Antibody edits at the helical surface of a nuclear transport factor 2 family protein

The surface this antibody covers is mostly helical, with strand and loop residues alongside, and it mixes hydrophobic side chains with polar and charged ones. It belongs to a nuclear transport factor 2 family protein from Alphaproteobacteria. All structures and outcomes here are computed predictions, and none comes from an assay.

Target sequence: MLTRQDAMAFAQQWAANWKRLAIDTIVDHFAPEGEMRSPLATKLAGSSTIKGRDAIRTYWHAAYGGLSEPHLTLESAAWDGELQRLTVWWSAPLPGGPTRACEMMDFDADHQIVRSEAYYGAGS

Starting antibody Fv: VH: QVQLVQSGAEVKKPGASVKVSCKAFGYSRPGRYMHWVRQAPGQGLEWVGWINTDSGDTNYAQKFQGRVTMTRDTSISTAYMELSRLRSDDTAVYYCARNNGFTSSFAIWGQGTMVTVSS VL: DIQMTQSPSSVSASVGDRVTIACRASESVDNGLNWYQQRPGKAPQLLIYAAKFLESGVPSRFSGSGSGTDFTLTINSLQPEDFATYYCQQTQYLPLTFGGGTKLEIK

Computed backbone of the complex, before any changes:
Amino acid sequence: MLTRQDAMAFAQQWAANWKRLAIDTIVDHFAPEGEMRSPLATKLAGSSTIKGRDAIRTYWHAAYGGLSEPHLTLESAAWDGELQRLTVWWSAPLPGGPTRACEMMDFDADHQIVRSEAYYGAGS
Amino acid sequence: QVQLVQSGAEVKKPGASVKVSCKAFGYSRPGRYMHWVRQAPGQGLEWVGWINTDSGDTNYAQKFQGRVTMTRDTSISTAYMELSRLRSDDTAVYYCARNNGFTSSFAIWGQGTMVTVSS
Amino acid sequence: DIQMTQSPSSVSASVGDRVTIACRASESVDNGLNWYQQRPGKAPQLLIYAAKFLESGVPSRFSGSGSGTDFTLTINSLQPEDFATYYCQQTQYLPLTFGGGTKLEIK
């Protein structure tokens, strides 16, 4: 079971990894059968749900490989120890305007992400 | 409670190879990476590389590229590091260390394997 | 490669003293920095992860601080078992790299 201290350390690392677009490092935290949901995935992947770590890796390299590093800021994080759920709030000055979003991540007993979901909020 | 138990000390001649094993016991699974770190006598710690024990993918420090091979056997929970074309400056204690999986930390270390390279 | 520079390389101190050890990265590693203690003849042991969080079972007299390029390990009220060598390690970029170590000796 992950502790709140572990979860807060992970949130900082998650933001740092996305800031430098360390896609393979991020993906390696997923369980092999883990799923990622994002409204942005429908256009490129044909579904808002990407099933499996290998598919997530392929999708993120296609979506973000070759982009300049974003100036992503971790705004806050919240941890629910009973659910083993981390939610991070972040912002970035992305093409198309400022983005504010959160990522919800569920961890299994092996400390791997089994589900994550991106929620995009009001940009400005 | 996880423990990492390494194979015993080795004495080798220059030009030979050595293969060190690292077996995991008492498993509650933290990370998927097994790291190898060495320490020459009286010196600091030097990262050799890692193997992803799920996929078999590896990453080696440039200094060891072409001389080190890391493998694993998942059926016996054992990782291996083979270092070839040994030189006297490869004399060191070689440690395996387990990545915590989510904090990028080496919370669990093997006891170390002394490899001595001498003529 | 990220160069990690520790200072001092050694320090003499007495039981009860406060000791501060510095670690500097050649470029930002954000919070991806760990601290390890190594007693003679033993494998290293994790003390601090993600710059500031104590590993389970580590005494509260150990603390870590810093982010980016400059990090500090502080040991308050030294105990006899604290005389060891301390290493920082960055985990943000491959290859993973360690500082050169700081030997804490009894005065």

Antibody residues are marked heavy or light, and all other residues belong to the target. Numbering is sequential along each chain and follows no antibody scheme. Each design is made from, and compared with, the best one so far, called the parent.

Design 1. Light Gln92→Leu, in CDR-L3, increases predicted affinity. Glutamine lies against target Arg20 and hydrogen-bonds to it through the backbone. Leucine keeps both interactions and also reaches Ala16, while heavy Thr103 gains contact with Asp6. A nonpolar side chain probably suits the alanine methyl group and the aliphatic stem of the arginine. This design becomes the parent.

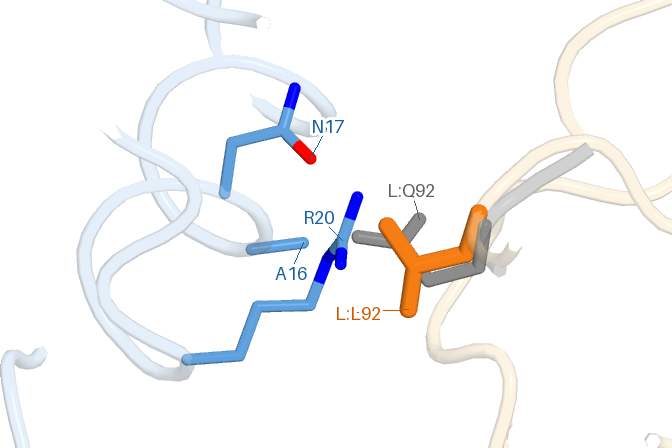
Light Gln92→Leu, with the old side chain in gray, the new one in orange, and target Ala16, Asn17 and Arg20 in blue. Here and below, any dashes link polar atoms that lie close in one sampled model; some don't hold up in repeat predictions, and the text doesn't count them.

Design 2. Heavy Ser104→Leu, in CDR-H3, is predicted to be very damaging. Serine hydrogen-bonds to target Gln13, which a leucine side chain cannot do. The variant has no reliable modelled placement, so the loss of that polar contact is only a possible cause.

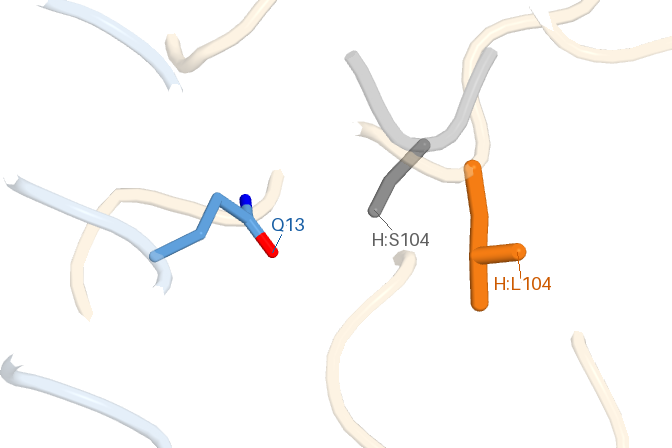
Heavy Ser104→Leu beside target Gln13.

Design 3. Heavy Phe102→Ile, in CDR-H3, gives a much better predicted binder. Phenylalanine contacts target Leu2, Asp6, Ala7, Phe10 and Phe107. Isoleucine keeps the three large hydrophobic partners and exchanges Asp6 and Ala7 for His111. New hydrogen bonds join heavy Tyr27 to Asp110 and the heavy Ser104 backbone to Gln13, although heavy Thr103 leaves Asp6 and light Ala50 leaves Ala9. The compact, branched side chain may fit this hydrophobic patch better and let nearby loops settle. The edit is carried forward with light Leu92.

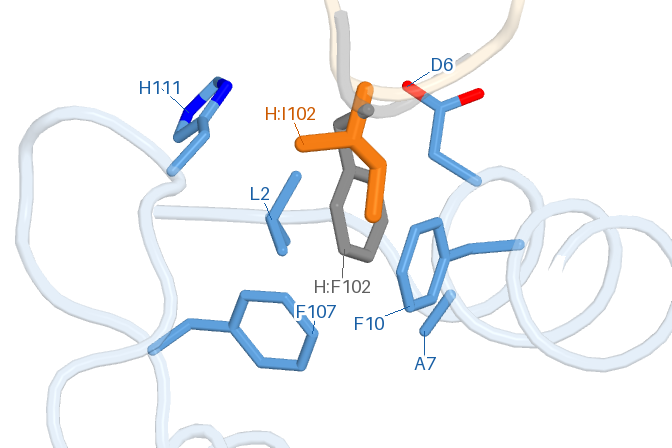
Heavy Phe102→Ile among target Leu2, Asp6, Ala7, Phe10, Phe107 and His111.

Design 4. Heavy Arg29→Gly with light Tyr49→Asp sharply decreases predicted affinity. In the parent, heavy Arg29 of CDR-H1 rests on target Asp110 and His111, and hydrogen-bonds to His111 and the Ala109 backbone. Light Tyr49, a framework residue, covers Gln5 and Ala9 and hydrogen-bonds to Gln5 and Asp6. No dependable complex emerges for the variant. Glycine removes a well-connected side chain and aspartate could repel Asp6, but their effects cannot be separated.

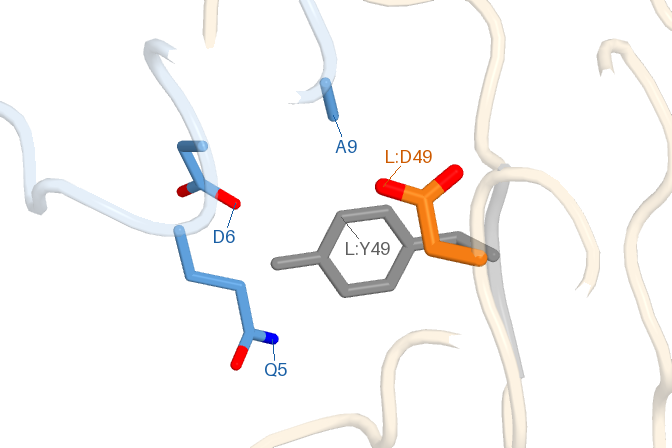
Light Tyr49→Asp near target Gln5, Asp6 and Ala9, with the variant laid onto the parent's pose.

Design 5. Heavy Arg32→His, in CDR-H1, is expected to hurt. Arginine only grazes target Asp110 and His111, and histidine holds no lasting contact. A new salt bridge between heavy Asp54 and target Arg53 does not compensate. The contacts explain little here, though a positive charge near Asp110 may be useful.

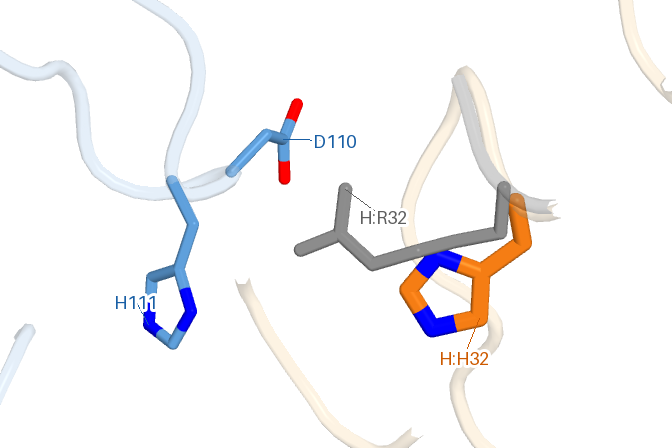
Heavy Arg32→His near target Asp110 and His111.

Design 6. Heavy Ser104→Tyr makes a poorer predicted binder. The ring reaches target Thr25 and His29 and hydrogen-bonds to the latter, while heavy Thr103 regains Asp6. However, both of serine's bonds to Gln13 disappear, as does the bond from heavy Tyr27 to Asp110. Tyrosine is larger than leucine yet costs less, so size alone is not the explanation. Both may sacrifice Gln13, with tyrosine recovering something through its new partners.

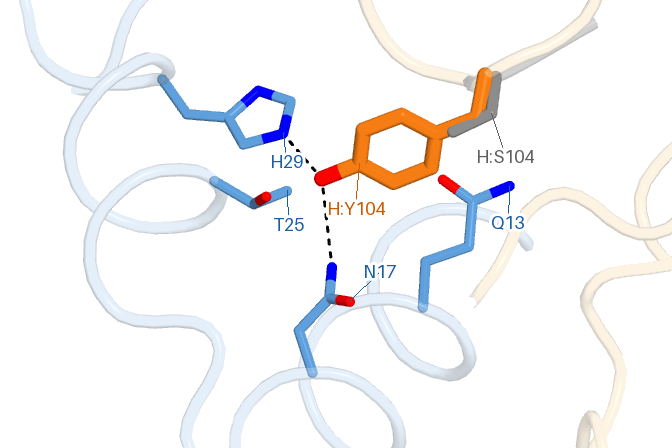
Heavy Ser104→Tyr with target Gln13, Asn17, Thr25 and His29.

Design 7. With light Asp30→Thr, in CDR-L1, predicted affinity decreases greatly. Either residue touches target Ala16, but only aspartate forms a salt bridge with Lys19. Heavy Ser104 also loses its bonds to Gln13, and light Tyr49 its contact with Ala9. The charge pair probably helps hold the wider interface in position.

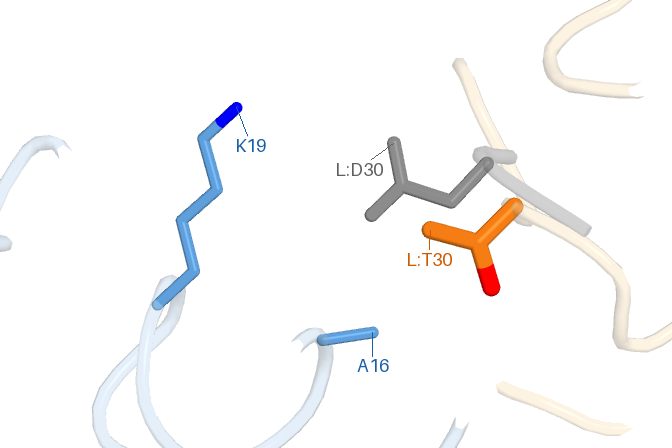
Light Asp30→Thr beside target Ala16 and Lys19.

Design 8. Heavy Ile102→Phe with light Leu54→Asn is expected to hurt badly. Phenylalanine returns to target Asp6 and Ala7 and gives up His111. Among other shifts, heavy Pro30 leaves Asp110 and heavy Ser104 loses its backbone bond to Gln13. In CDR-L2, light Asn54 preserves the backbone hydrogen bond to Gln5. Design 3 isolates the heavy-chain exchange and makes it the likely main cause, while the light edit's share is unknown.

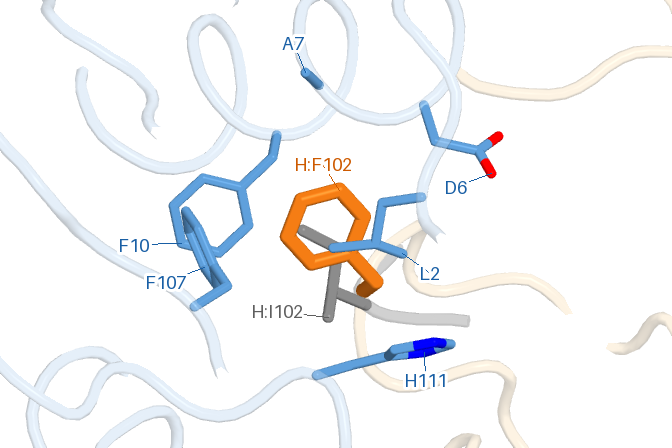
Heavy Ile102→Phe among target Leu2, Asp6, Ala7, Phe10, Phe107 and His111.

Design 9. Heavy Tyr33→Phe, in CDR-H1, yields a far poorer predicted binder. The ring still lies against target Asp28, but without its hydroxyl it cannot hydrogen-bond there. Heavy Tyr27 and heavy Pro30 also lose Asp110, suggesting that this one hydroxyl helps position the whole loop.

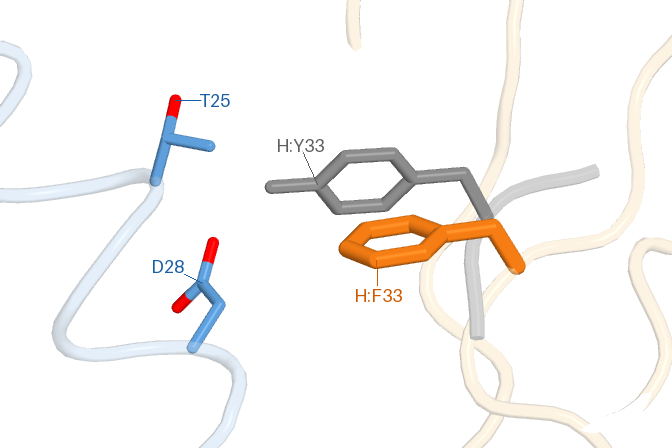
Heavy Tyr33→Phe beside target Thr25 and Asp28.

Design 10. Light Leu92→Ser decreases predicted affinity. Leucine spans target Ala16 and Arg20, whereas serine merely brushes Arg20 and loses the backbone bond to it. Heavy Arg32 gains a bond to the His111 backbone without making up the difference. Together with design 1, this suggests that the position rewards both reach and nonpolar surface.

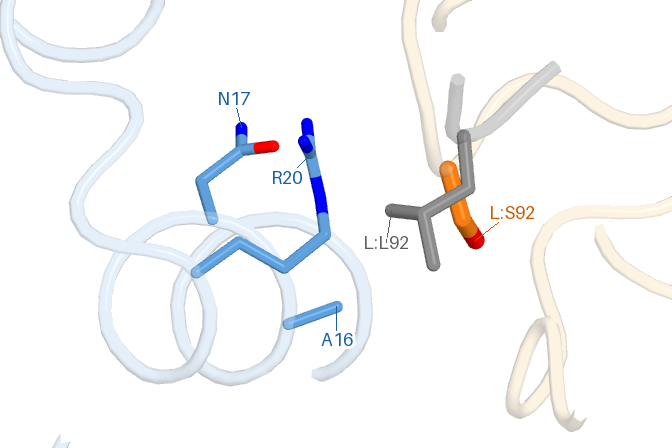
Light Leu92→Ser with target Ala16, Asn17 and Arg20.

Design 11. Heavy Arg32→Thr with light Tyr93→Lys is predicted to be severely damaging. In the parent, heavy Arg32 makes only glancing contacts, while light Tyr93 of CDR-L3 rests against target Arg20. Lysine would replace that ring with a positive charge beside another. Repulsion is plausible, but the variant's binding geometry is uncertain and either edit could contribute.

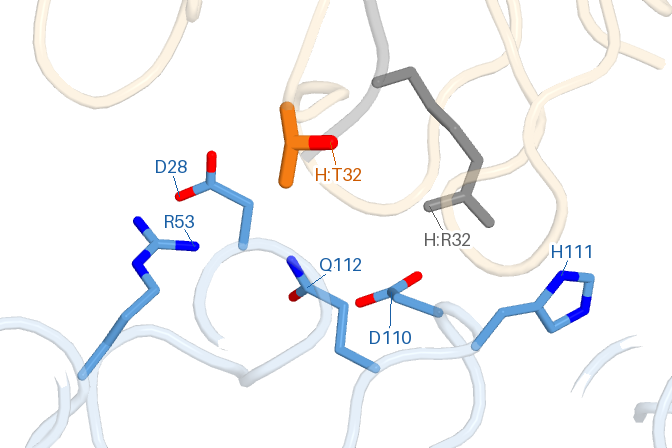
Heavy Arg32→Thr with target Asp28, Arg53, Asp110, His111 and Gln112.

Design 12. Heavy Gly31→Ser, in CDR-H1, is predicted to be tolerated, with no clear change. Glycine skims target Asp28 and Gln112, and serine finds no consistent partner. Heavy Arg32 gains contact with Asp28 and a bond to its backbone, but approaches the like charge of Arg53. Heavy Ser104 loses its backbone bond to Gln13. These shifts may cancel, and the parent is retained.

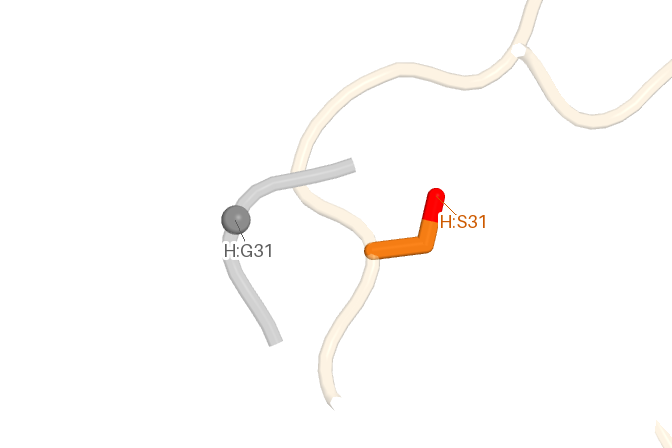
Heavy Gly31→Ser, with the parent laid onto the variant's pose.

Design 13. Heavy Tyr27→Arg with light Asn31→Gln leaves predicted affinity about the same. Arginine replaces a hydrogen bond to target Asp110 with a salt bridge, and glutamine touches Gln12 as asparagine does. Each residue keeps its partner, and a salt bridge need not outperform a neutral bond, because charges are costly to remove from water. Neither edit is kept.

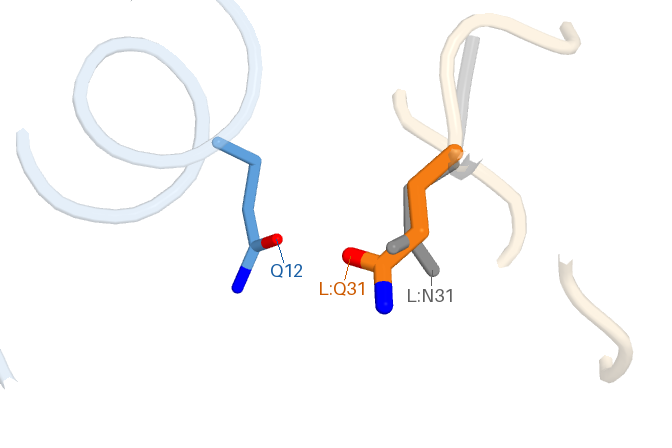
Light Asn31→Gln beside target Gln12.

Design 14. Heavy Ile102→Thr with heavy Thr103→Tyr gives a poorer predicted binder. Heavy Thr102 retains target Leu2, Phe10, Phe107 and His111 and adds a backbone bond to Gln13. Heavy Tyr103 firms up faint contacts with Ala9 and Gln13, and heavy Asp54 pairs with Arg53. These gains do not explain the decline. Placing a hydroxyl in a hydrophobic patch may be costly, but neither edit is tested alone.

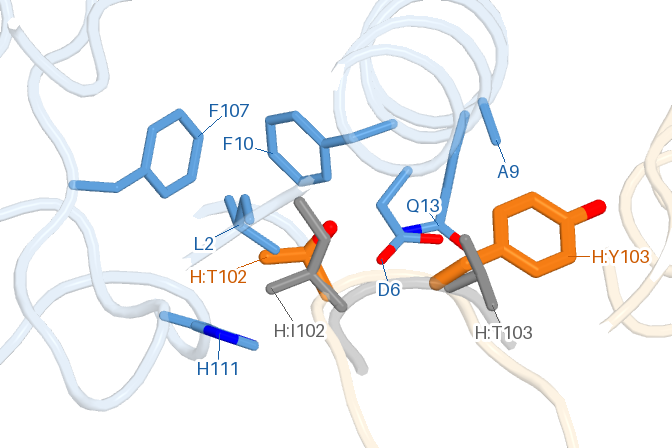
Heavy Ile102→Thr and heavy Thr103→Tyr with target Leu2, Asp6, Ala9, Phe10, Gln13, Phe107 and His111.

Design 15. Light Tyr49→Arg is expected to hurt greatly. Tyrosine supplies a flat surface against target Gln5 and Ala9 and hydrogen bonds to Gln5 and Asp6. Arginine might seem a good partner for Asp6, yet the variant cannot be placed reliably. The site probably prefers a neutral ring with a hydroxyl, which also fits design 4.

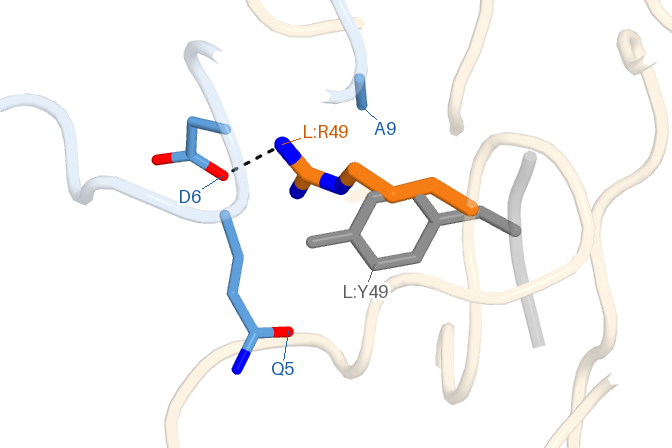
Light Tyr49→Arg near target Gln5, Asp6 and Ala9.

Design 16. Heavy Ile102→Phe with heavy Thr103→Ile causes a large decrease in predicted affinity. Of the hydrophobic patch, phenylalanine now touches only target Phe10. Heavy Ile103 loses threonine's slight contacts with Asp6, Ala9 and Gln13, and heavy Tyr27 releases Asp110. This agrees with the earlier preference for heavy Ile102, though the neighbouring edit may contribute.

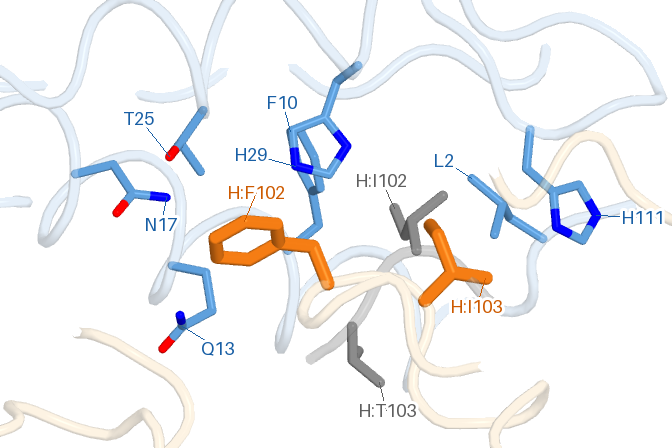
Heavy Ile102→Phe and heavy Thr103→Ile with target residues including Leu2, Phe10, Gln13 and His111.

Design 17. Heavy Gly101→Pro with light Gly32→Val is predicted to be advantageous. Heavy Gly101 only grazes target His111, whereas proline's backbone accepts a hydrogen bond from Gln13, which heavy Ser104 now releases. Light Val32 just reaches Ala16, where glycine has no stable contact, and light Ala50 regains Ala9. Replacing flexible glycines may steady the loops, but neither edit can be credited alone. Both are carried forward.

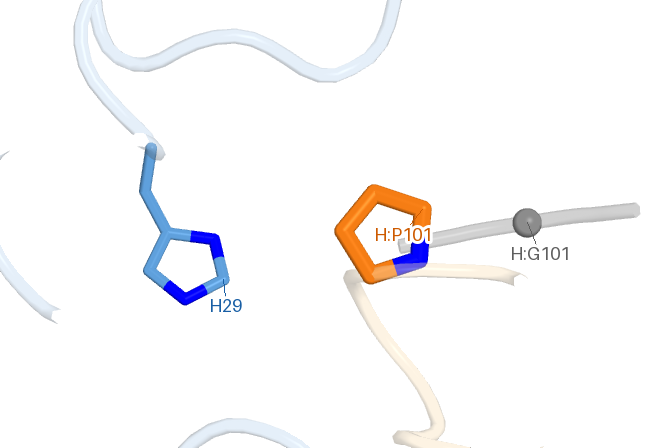
Heavy Gly101→Pro near target His29, with the parent laid onto the variant's pose.

Design 17 is the best overall, combining heavy Gly101→Pro, heavy Phe102→Ile, light Gly32→Val and light Gln92→Leu. It is a much better predicted binder than the start, and its interface is modelled with confidence.

Final sequence: VH: QVQLVQSGAEVKKPGASVKVSCKAFGYSRPGRYMHWVRQAPGQGLEWVGWINTDSGDTNYAQKFQGRVTMTRDTSISTAYMELSRLRSDDTAVYYCARNNPITSSFAIWGQGTMVTVSS VL: DIQMTQSPSSVSASVGDRVTIACRASESVDNVLNWYQQRPGKAPQLLIYAAKFLESGVPSRFSGSGSGTDFTLTINSLQPEDFATYYCQQTLYLPLTFGGGTKLEIK

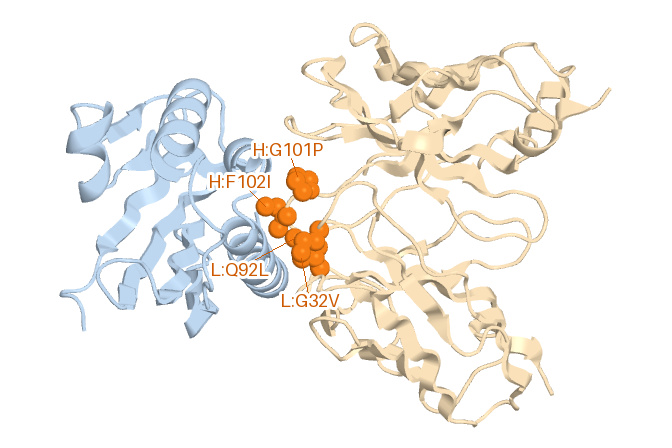
The whole final complex, with the target in pale blue, the antibody in pale orange and side chains that differ from the start as orange spheres.

Against this target, the predictions favor aliphatic side chains at two places: heavy Ile102 on the patch formed by target Leu2, Phe10 and Phe107, and light Leu92 across Ala16 and Arg20. Around them, they favor a tyrosine hydroxyl at heavy 33 for Asp28, a negative charge at light 30 for Lys19, and a tyrosine at light 49 for Gln5, Asp6 and Ala9. Target Gln13 appears to want a hydrogen-bond partner in CDR-H3, either heavy Ser104 or the backbone of heavy Pro101 and heavy Ile102. Heavy Pro101 and light Val32 are favored as a pair. Heavy Arg29 and light Tyr93 seem worth keeping, although the evidence for each comes from a double edit.

The predictions disfavor phenylalanine at heavy 102 or heavy 33, leucine or tyrosine at heavy 104, histidine in place of heavy Arg32, serine at light 92, a charge at light 49, and loss of the charge at light 30. They leave some freedom at heavy 27, heavy 31 and light 31.